The target is a DUF7344 domain-containing protein from Halobacteria, possibly just one domain of it. The site combines its N-terminal residues, the helical stretch near its C-terminus and the tail that follows.

Target sequence: MFDALKHPYRRRILMLVSEDNPRDENEFNVEDLATENDDLELLTTELYHVHLPKLADAGYIEWDEDTHTIRRGPNFEEIAPLLRLMDNHQDELPDGWP

Starting binder, a 76-residue minibinder: SMKEFLREILEELPMLREDAAELFKEYGVEVEDPDDDEDIDEAIDELLARYDKAAQKEFLNKLIFAFIEKVEEANN

Computed backbone of the complex, before any changes:
């Protein structure tokens, strides 16, 4: 549970959900999450099998697989101030953040 | 600015102020009362005056991870 926020892709997902809620899964363009050297097929597999489940298990999102909808979860508000602050200060962020 | 970012973090996440005081101390900056906004502001000014941008971002990285640890501990 302590590692849900340690992966940069999961933080990028949370930043997107912070900007607009709810989100359709098709709004999570894997190319927008990817860096130049990422394997898009692997990233897509990890998104659906690793990252979204970890965020849902931590309560940061609610993922409705039947409607392909991602929304803020019951624990989202605990990190929402940090997500907003990072969005407002992107040029000051350390490497690897959000 | 880095000053505005650090100040806003500690204003919006006041539960982090004691952790921040310990982190400031590791950087050689003493904070007399972490609940006092002026003491926090003085500590930020001293940190930014003594350290270059890379060290300031290292401080920020540690502060953000301290917050993440608090949130994830509270959810266990």

The binder meets the site mainly through its first and fourth helices. All structures and effects on binding here come from computation, not experiment.

The first step is I64F, in helix 4, where the isoleucine packs against target L82 and W97. The predicted effect on the binder's hold is a tighter one. F64 keeps both contacts and adds target M86, L93 and P94, so the larger side chain probably fills a hydrophobic pocket more completely. This becomes the best design so far, and each step starts from whichever design holds that place.

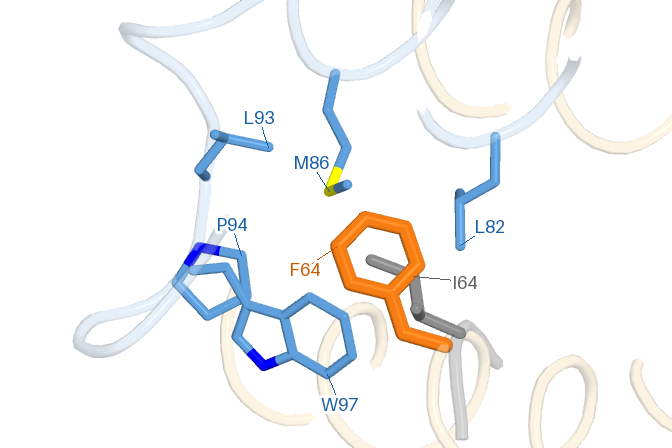
I64F among target L82, M86, L93, P94 and W97, with the old side chain gray, the new one orange and target residues blue. In every panel, a dashed line is a polar contact in that particular model; only those that persist from model to model count as bonds in the text.

Next is E4I/E12Y/I68V/E69W. Binder E4 grazes target H89, E12 forms a salt bridge with target R84, I68 rests on target L5 and W97, and E69 has no steady partner. Here, predicted binding gets much worse. I4 gains packing on target H89, but Y12 loses the salt bridge, V68 touches only target K6, and W69 finds nothing. Either loss could be responsible.

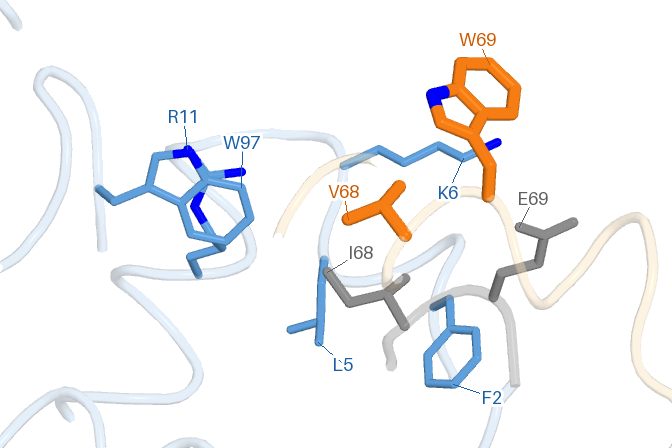
I68V and E69W near target L5, K6 and W97.

E8Y/K57W/I68V/N75E pairs the same valine with changes to E8 and N75, which hydrogen-bond to target H89 and E78 respectively, and K57, which lies along target E92, L93 and P94. From what the model says, this likely diminishes binding greatly. No reliable pose emerges, though placing a glutamate beside target E78 is one plausible problem.

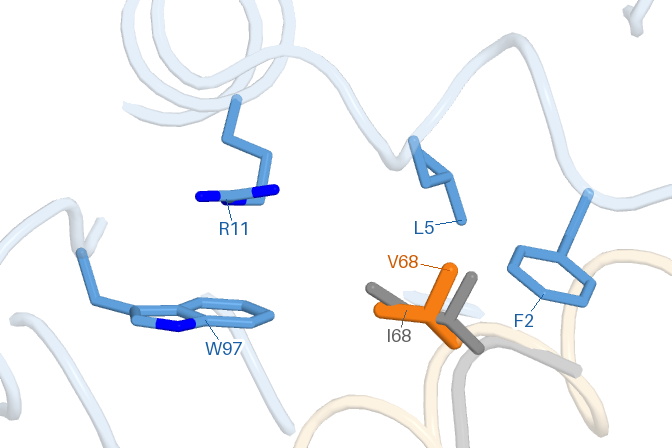
I68V, overlaid on the earlier pose, near target L5 and W97.

F5N/K57R/F65L/F67D changes K57 and three phenylalanines: F5 on target L85, H89, E92 and L93, F65 on target K6 and W97, and F67 on target I79 and L82. It is expected to weaken binding sharply. The placement is uncertain, perhaps because two rings on largely nonpolar surfaces become small polar groups.

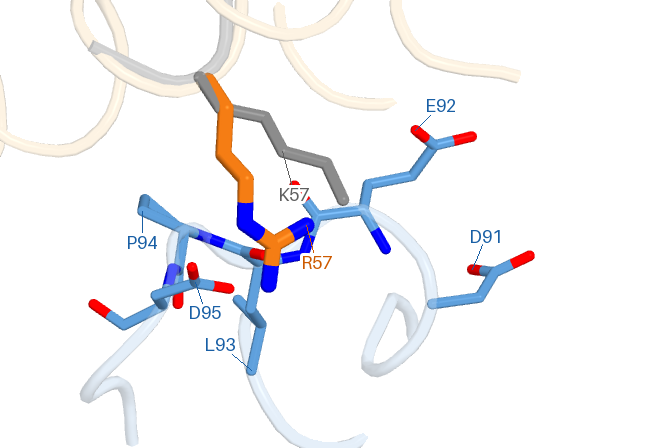
K57R, overlaid on the earlier pose, beside target E92, L93 and P94.

M2L/F65Y/F67P/I68V alters those same helix 4 contacts at 65, 67 and 68, plus M2, which packs and makes a backbone hydrogen bond with target E92. On this prediction, binding would be far weaker. There is no trustworthy pose to inspect, but proline lacks a backbone NH and may disrupt helix 4.

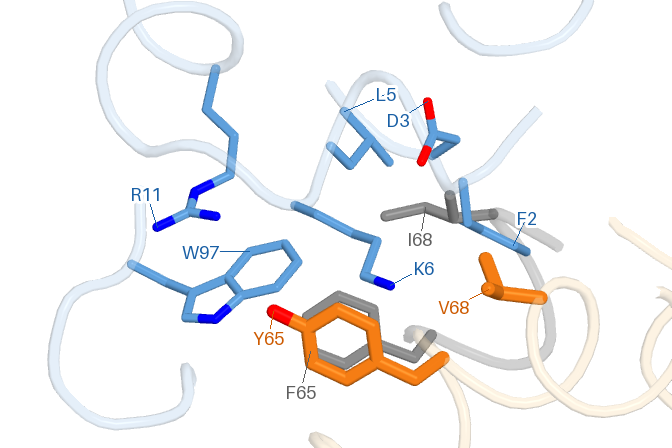
F65Y and I68V near target L5, K6 and W97.

F64Y adds just a hydroxyl to the ring sitting among target L82, M86, L93, P94 and W97. It leaves a much weaker binder in the model. Y64 hydrogen-bonds to target R11 and loses target L93 and P94, while binder F65 and I68 come off target W97. Accommodating the polar tip apparently costs more in packing than the new bond returns.

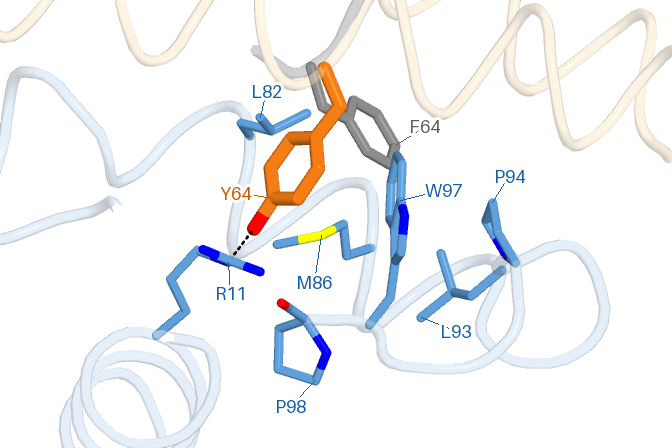
F64Y with target R11, L82, M86, W97 and P98.

M2L/E12R/N61D/E69P involves M2 at target E92, the E12 salt bridge, the unpartnered E69, and N61, which touches target P94 and hydrogen-bonds to target W97. The computed hold is far looser, with no dependable pose. An arginine facing target R84 and a proline in helix 4 are both suspects.

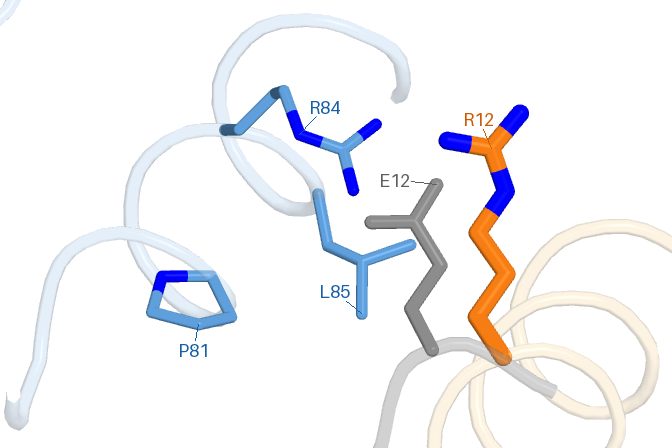
E12R near target P81, R84 and L85.

F5D/N61D/F67L/E72Y changes F5 at target L85, N61 at target W97, F67 at target I79 and L82, and E72, which hydrogen-bonds to the backbone of target D3 and L5. Predicted binding gets much worse, and the binder cannot be placed reliably. Putting charge on a nonpolar patch and removing a carboxylate that accepts backbone hydrogen bonds could both contribute.

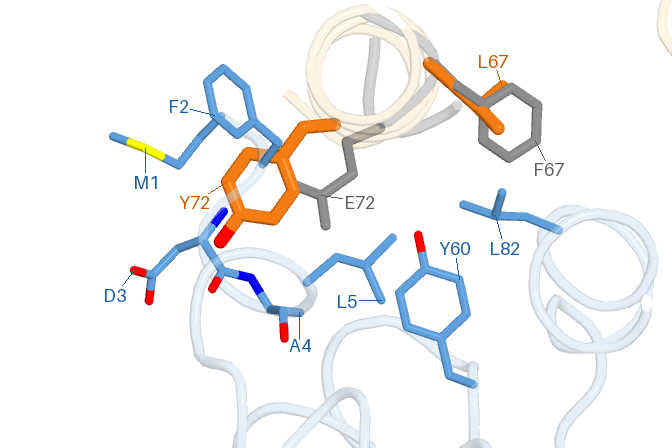
E72Y and F67L, overlaid on the earlier pose, near target F2, D3, L5 and L82.

F5K/K57F/F65A/E69P replaces F5 at target L85, K57 along target E92 to P94, F65 at target K6 and W97, and the free E69. The model suggests this greatly diminishes binding. The pose is again unresolved, and the two lost rings cannot be separated from the proline as causes.

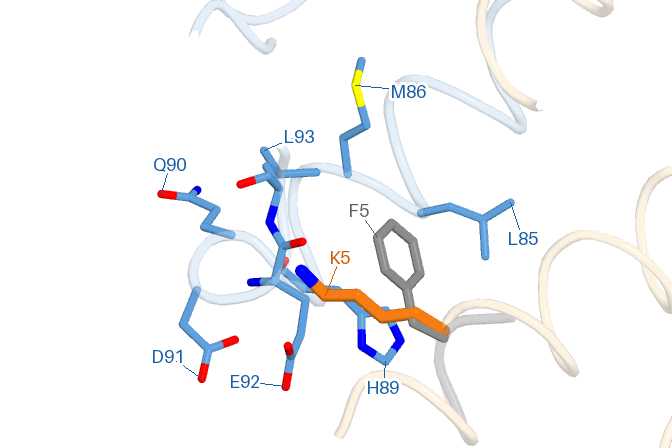
F5K, overlaid on the earlier pose, near target L85, H89, E92 and L93.

F5E/A20I/N61E/F65D puts acids at F5, which covers target L85, and at N61 and F65, which both touch target W97. Binder A20 has no steady target contact. The set is expected to weaken binding severely. The binder shifts, E5 keeps only a hydrogen bond to target H89, and neither E61 nor D65 holds target W97. Carboxylates probably substitute poorly on these hydrophobic surfaces.

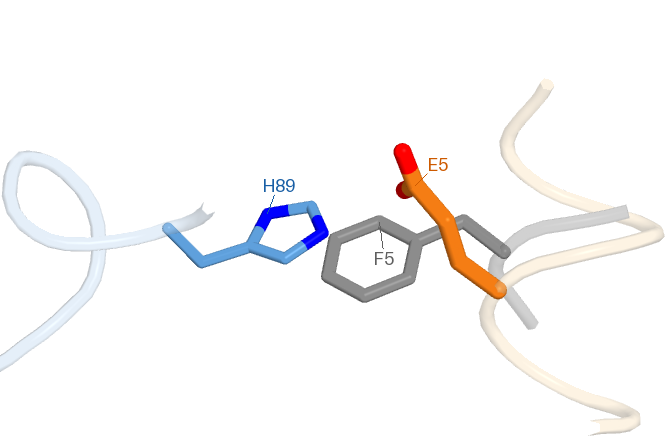
F5E beside target H89, with the old binder overlaid on the new pose.

V29I/N61Q/F64M/N76Q changes two loop residues without steady target contacts, along with N61 at target P94 and W97 and the pocket residue F64. On this prediction, binding would be stronger. M64 retains the ring's partners, Q61 both packs and hydrogen-bonds with target W97, Q76 brushes target F2, and I29 stays clear. Binder F5 also gains target M86, I68 gains target L82, and E72 hydrogen-bonds to target Y60. Flexible methionine may let the interface settle, but no replacement is isolated. All four carry forward as the best design so far.

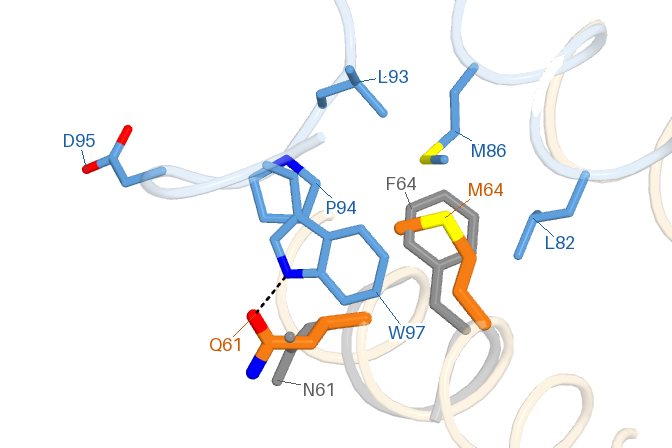
F64M and N61Q with target L82, M86, L93, P94 and W97.

In L6I/L13F/F65E/V71I, binder L6 has no steady target contact, L13 touches target P81, F65 lies on target K6 and W97, and V71 meets target Y60, E78 and I79. This leaves a weaker predicted binder. F13 adds target L82, but E65 loses target K6 and I71 only skims its partners. The E12 salt bridge and Q61 hydrogen bond also disappear, suggesting a poorer overall fit.

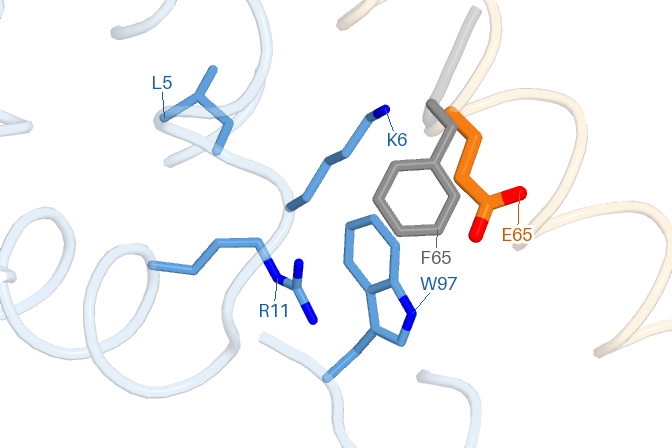
F65E near target K6 and W97.

L60Y enlarges a binder leucine resting on target P94. The modelled hold is much looser. The tyrosine keeps that contact and hydrogen-bonds to the backbone of target E92, but binder M2 loses its own bond to that residue, and F5 loses target M86. The extra bulk may nudge helix 1 out of place.

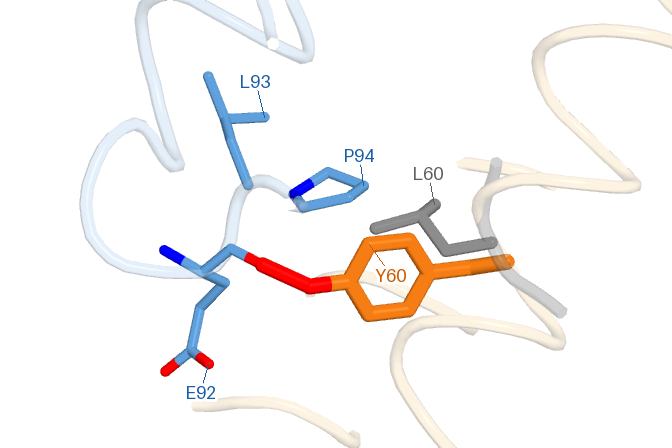
L60Y beside target E92, L93 and P94.

E12R/I68M/E69N/E72A changes the partner of target R84, I68 on target L5, L82 and W97, E69 grazing target M1, and E72, now hydrogen-bonded to target Y60 and the backbone of target A4 and L5. Predicted binding gets far worse. M68 keeps its partners and N69 reaches target F2, so the likelier causes are the salt bridge lost with R12 and the hydrogen bonds lost with A72.

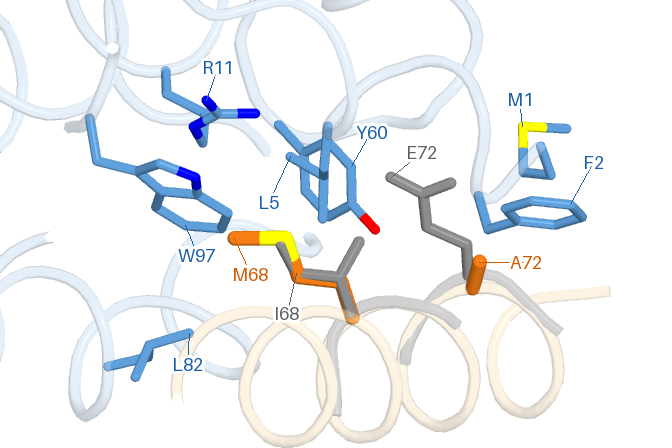
E72A and I68M near target F2, L5, Y60, L82 and W97.

F5R alone replaces the ring contacting target L85, M86, H89, E92 and L93. According to the model, it likely diminishes binding a great deal. The binder adopts a different pose, with R5 forming salt bridges to target D91 and E92. These seem not to compensate for leaving the hydrophobic patch.

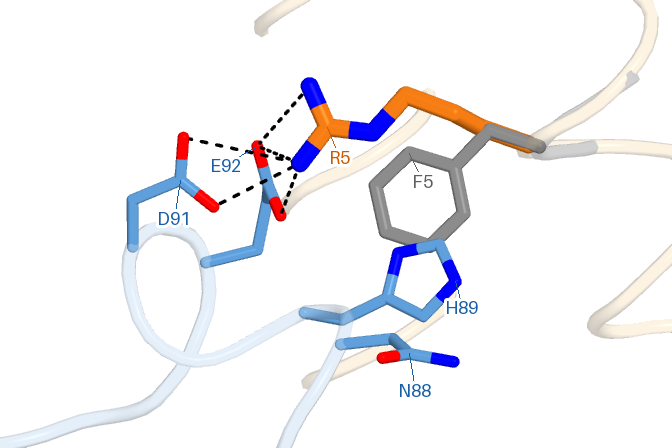
F5R near target H89, D91 and E92, with the old binder overlaid on the new pose.

F65W/I68H/E69D/Q76V changes F65 and I68, both on target W97, and E69 and Q76, which graze target M1 and F2 respectively. It is expected to weaken binding substantially. W65 adds target L5, but H68 abandons target L82 and W97 and bonds to the backbone of target L5, a bond that binder E72 loses. Histidine may be too polar here, though it is not tested alone.

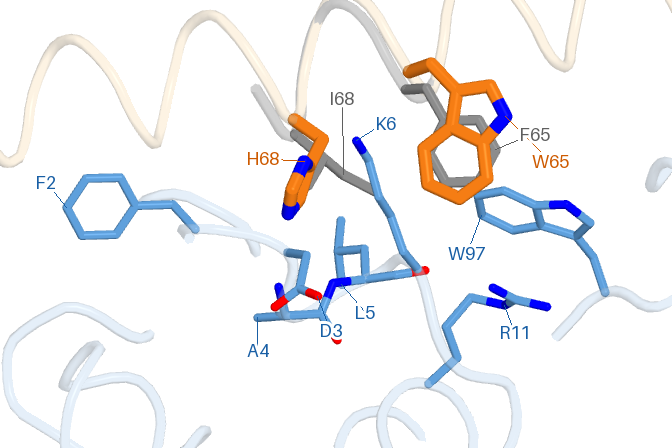
I68H and F65W near target D3, L5, K6 and W97.

F5Y adds a hydroxyl to the ring on target L85, M86, H89, E92 and L93. On this prediction, binding would be far weaker. Y5 packs on target R84 and L85 and hydrogen-bonds to the latter's backbone, giving up its other partners. As at binder position 64, the hydroxyl seems to draw the ring out of its pocket.

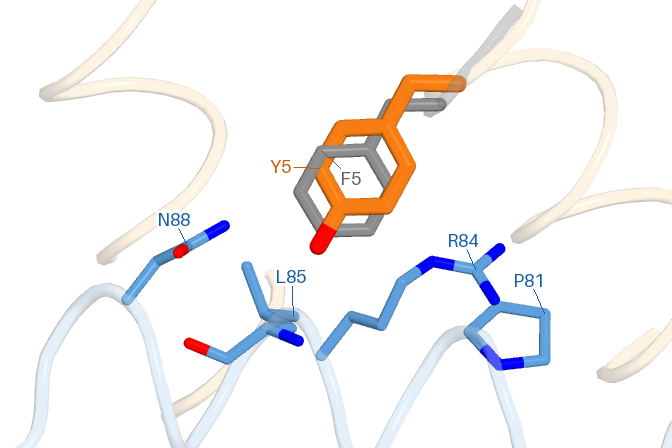
F5Y near target R84 and L85, with the old binder overlaid on the new pose.

The best design overall carries V29I/N61Q/I64M/N76Q relative to the start. It has a confidently modelled interface and far better predicted binding.

Final sequence: SMKEFLREILEELPMLREDAAELFKEYGIEVEDPDDDEDIDEAIDELLARYDKAAQKEFLQKLMFAFIEKVEEANQ

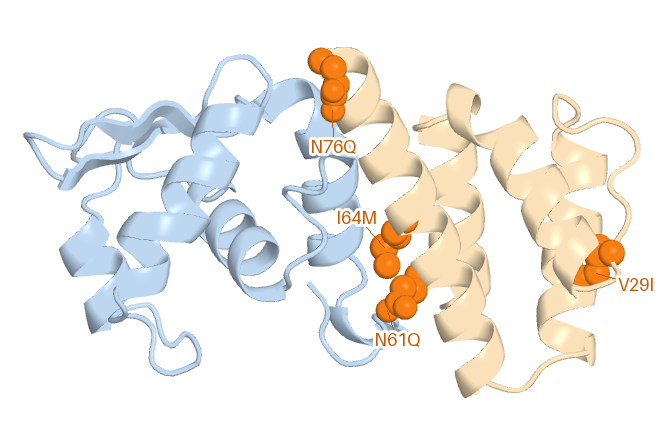
The final complex, with the target pale blue, the binder pale orange and side chains differing from the start as orange spheres.

The predictions favor a nonpolar core: phenylalanine at binder position 5 against target L85, M86 and L93, and methionine or phenylalanine at 64 between target L82 and W97. Leucine at 60 and, on less direct evidence, hydrophobic F65, F67, I68 and V71 complete it. Around that core, the favored designs keep E12 opposite target R84, E72 at the target's N-terminal backbone, and a neutral amide at 61 beside target W97. The predictions argue against tyrosine at 5, 60 or 64 and charge at 5, even when these gain a hydrogen bond or salt bridge. Proline in helix 4 also looks risky, although it only appears alongside other replacements.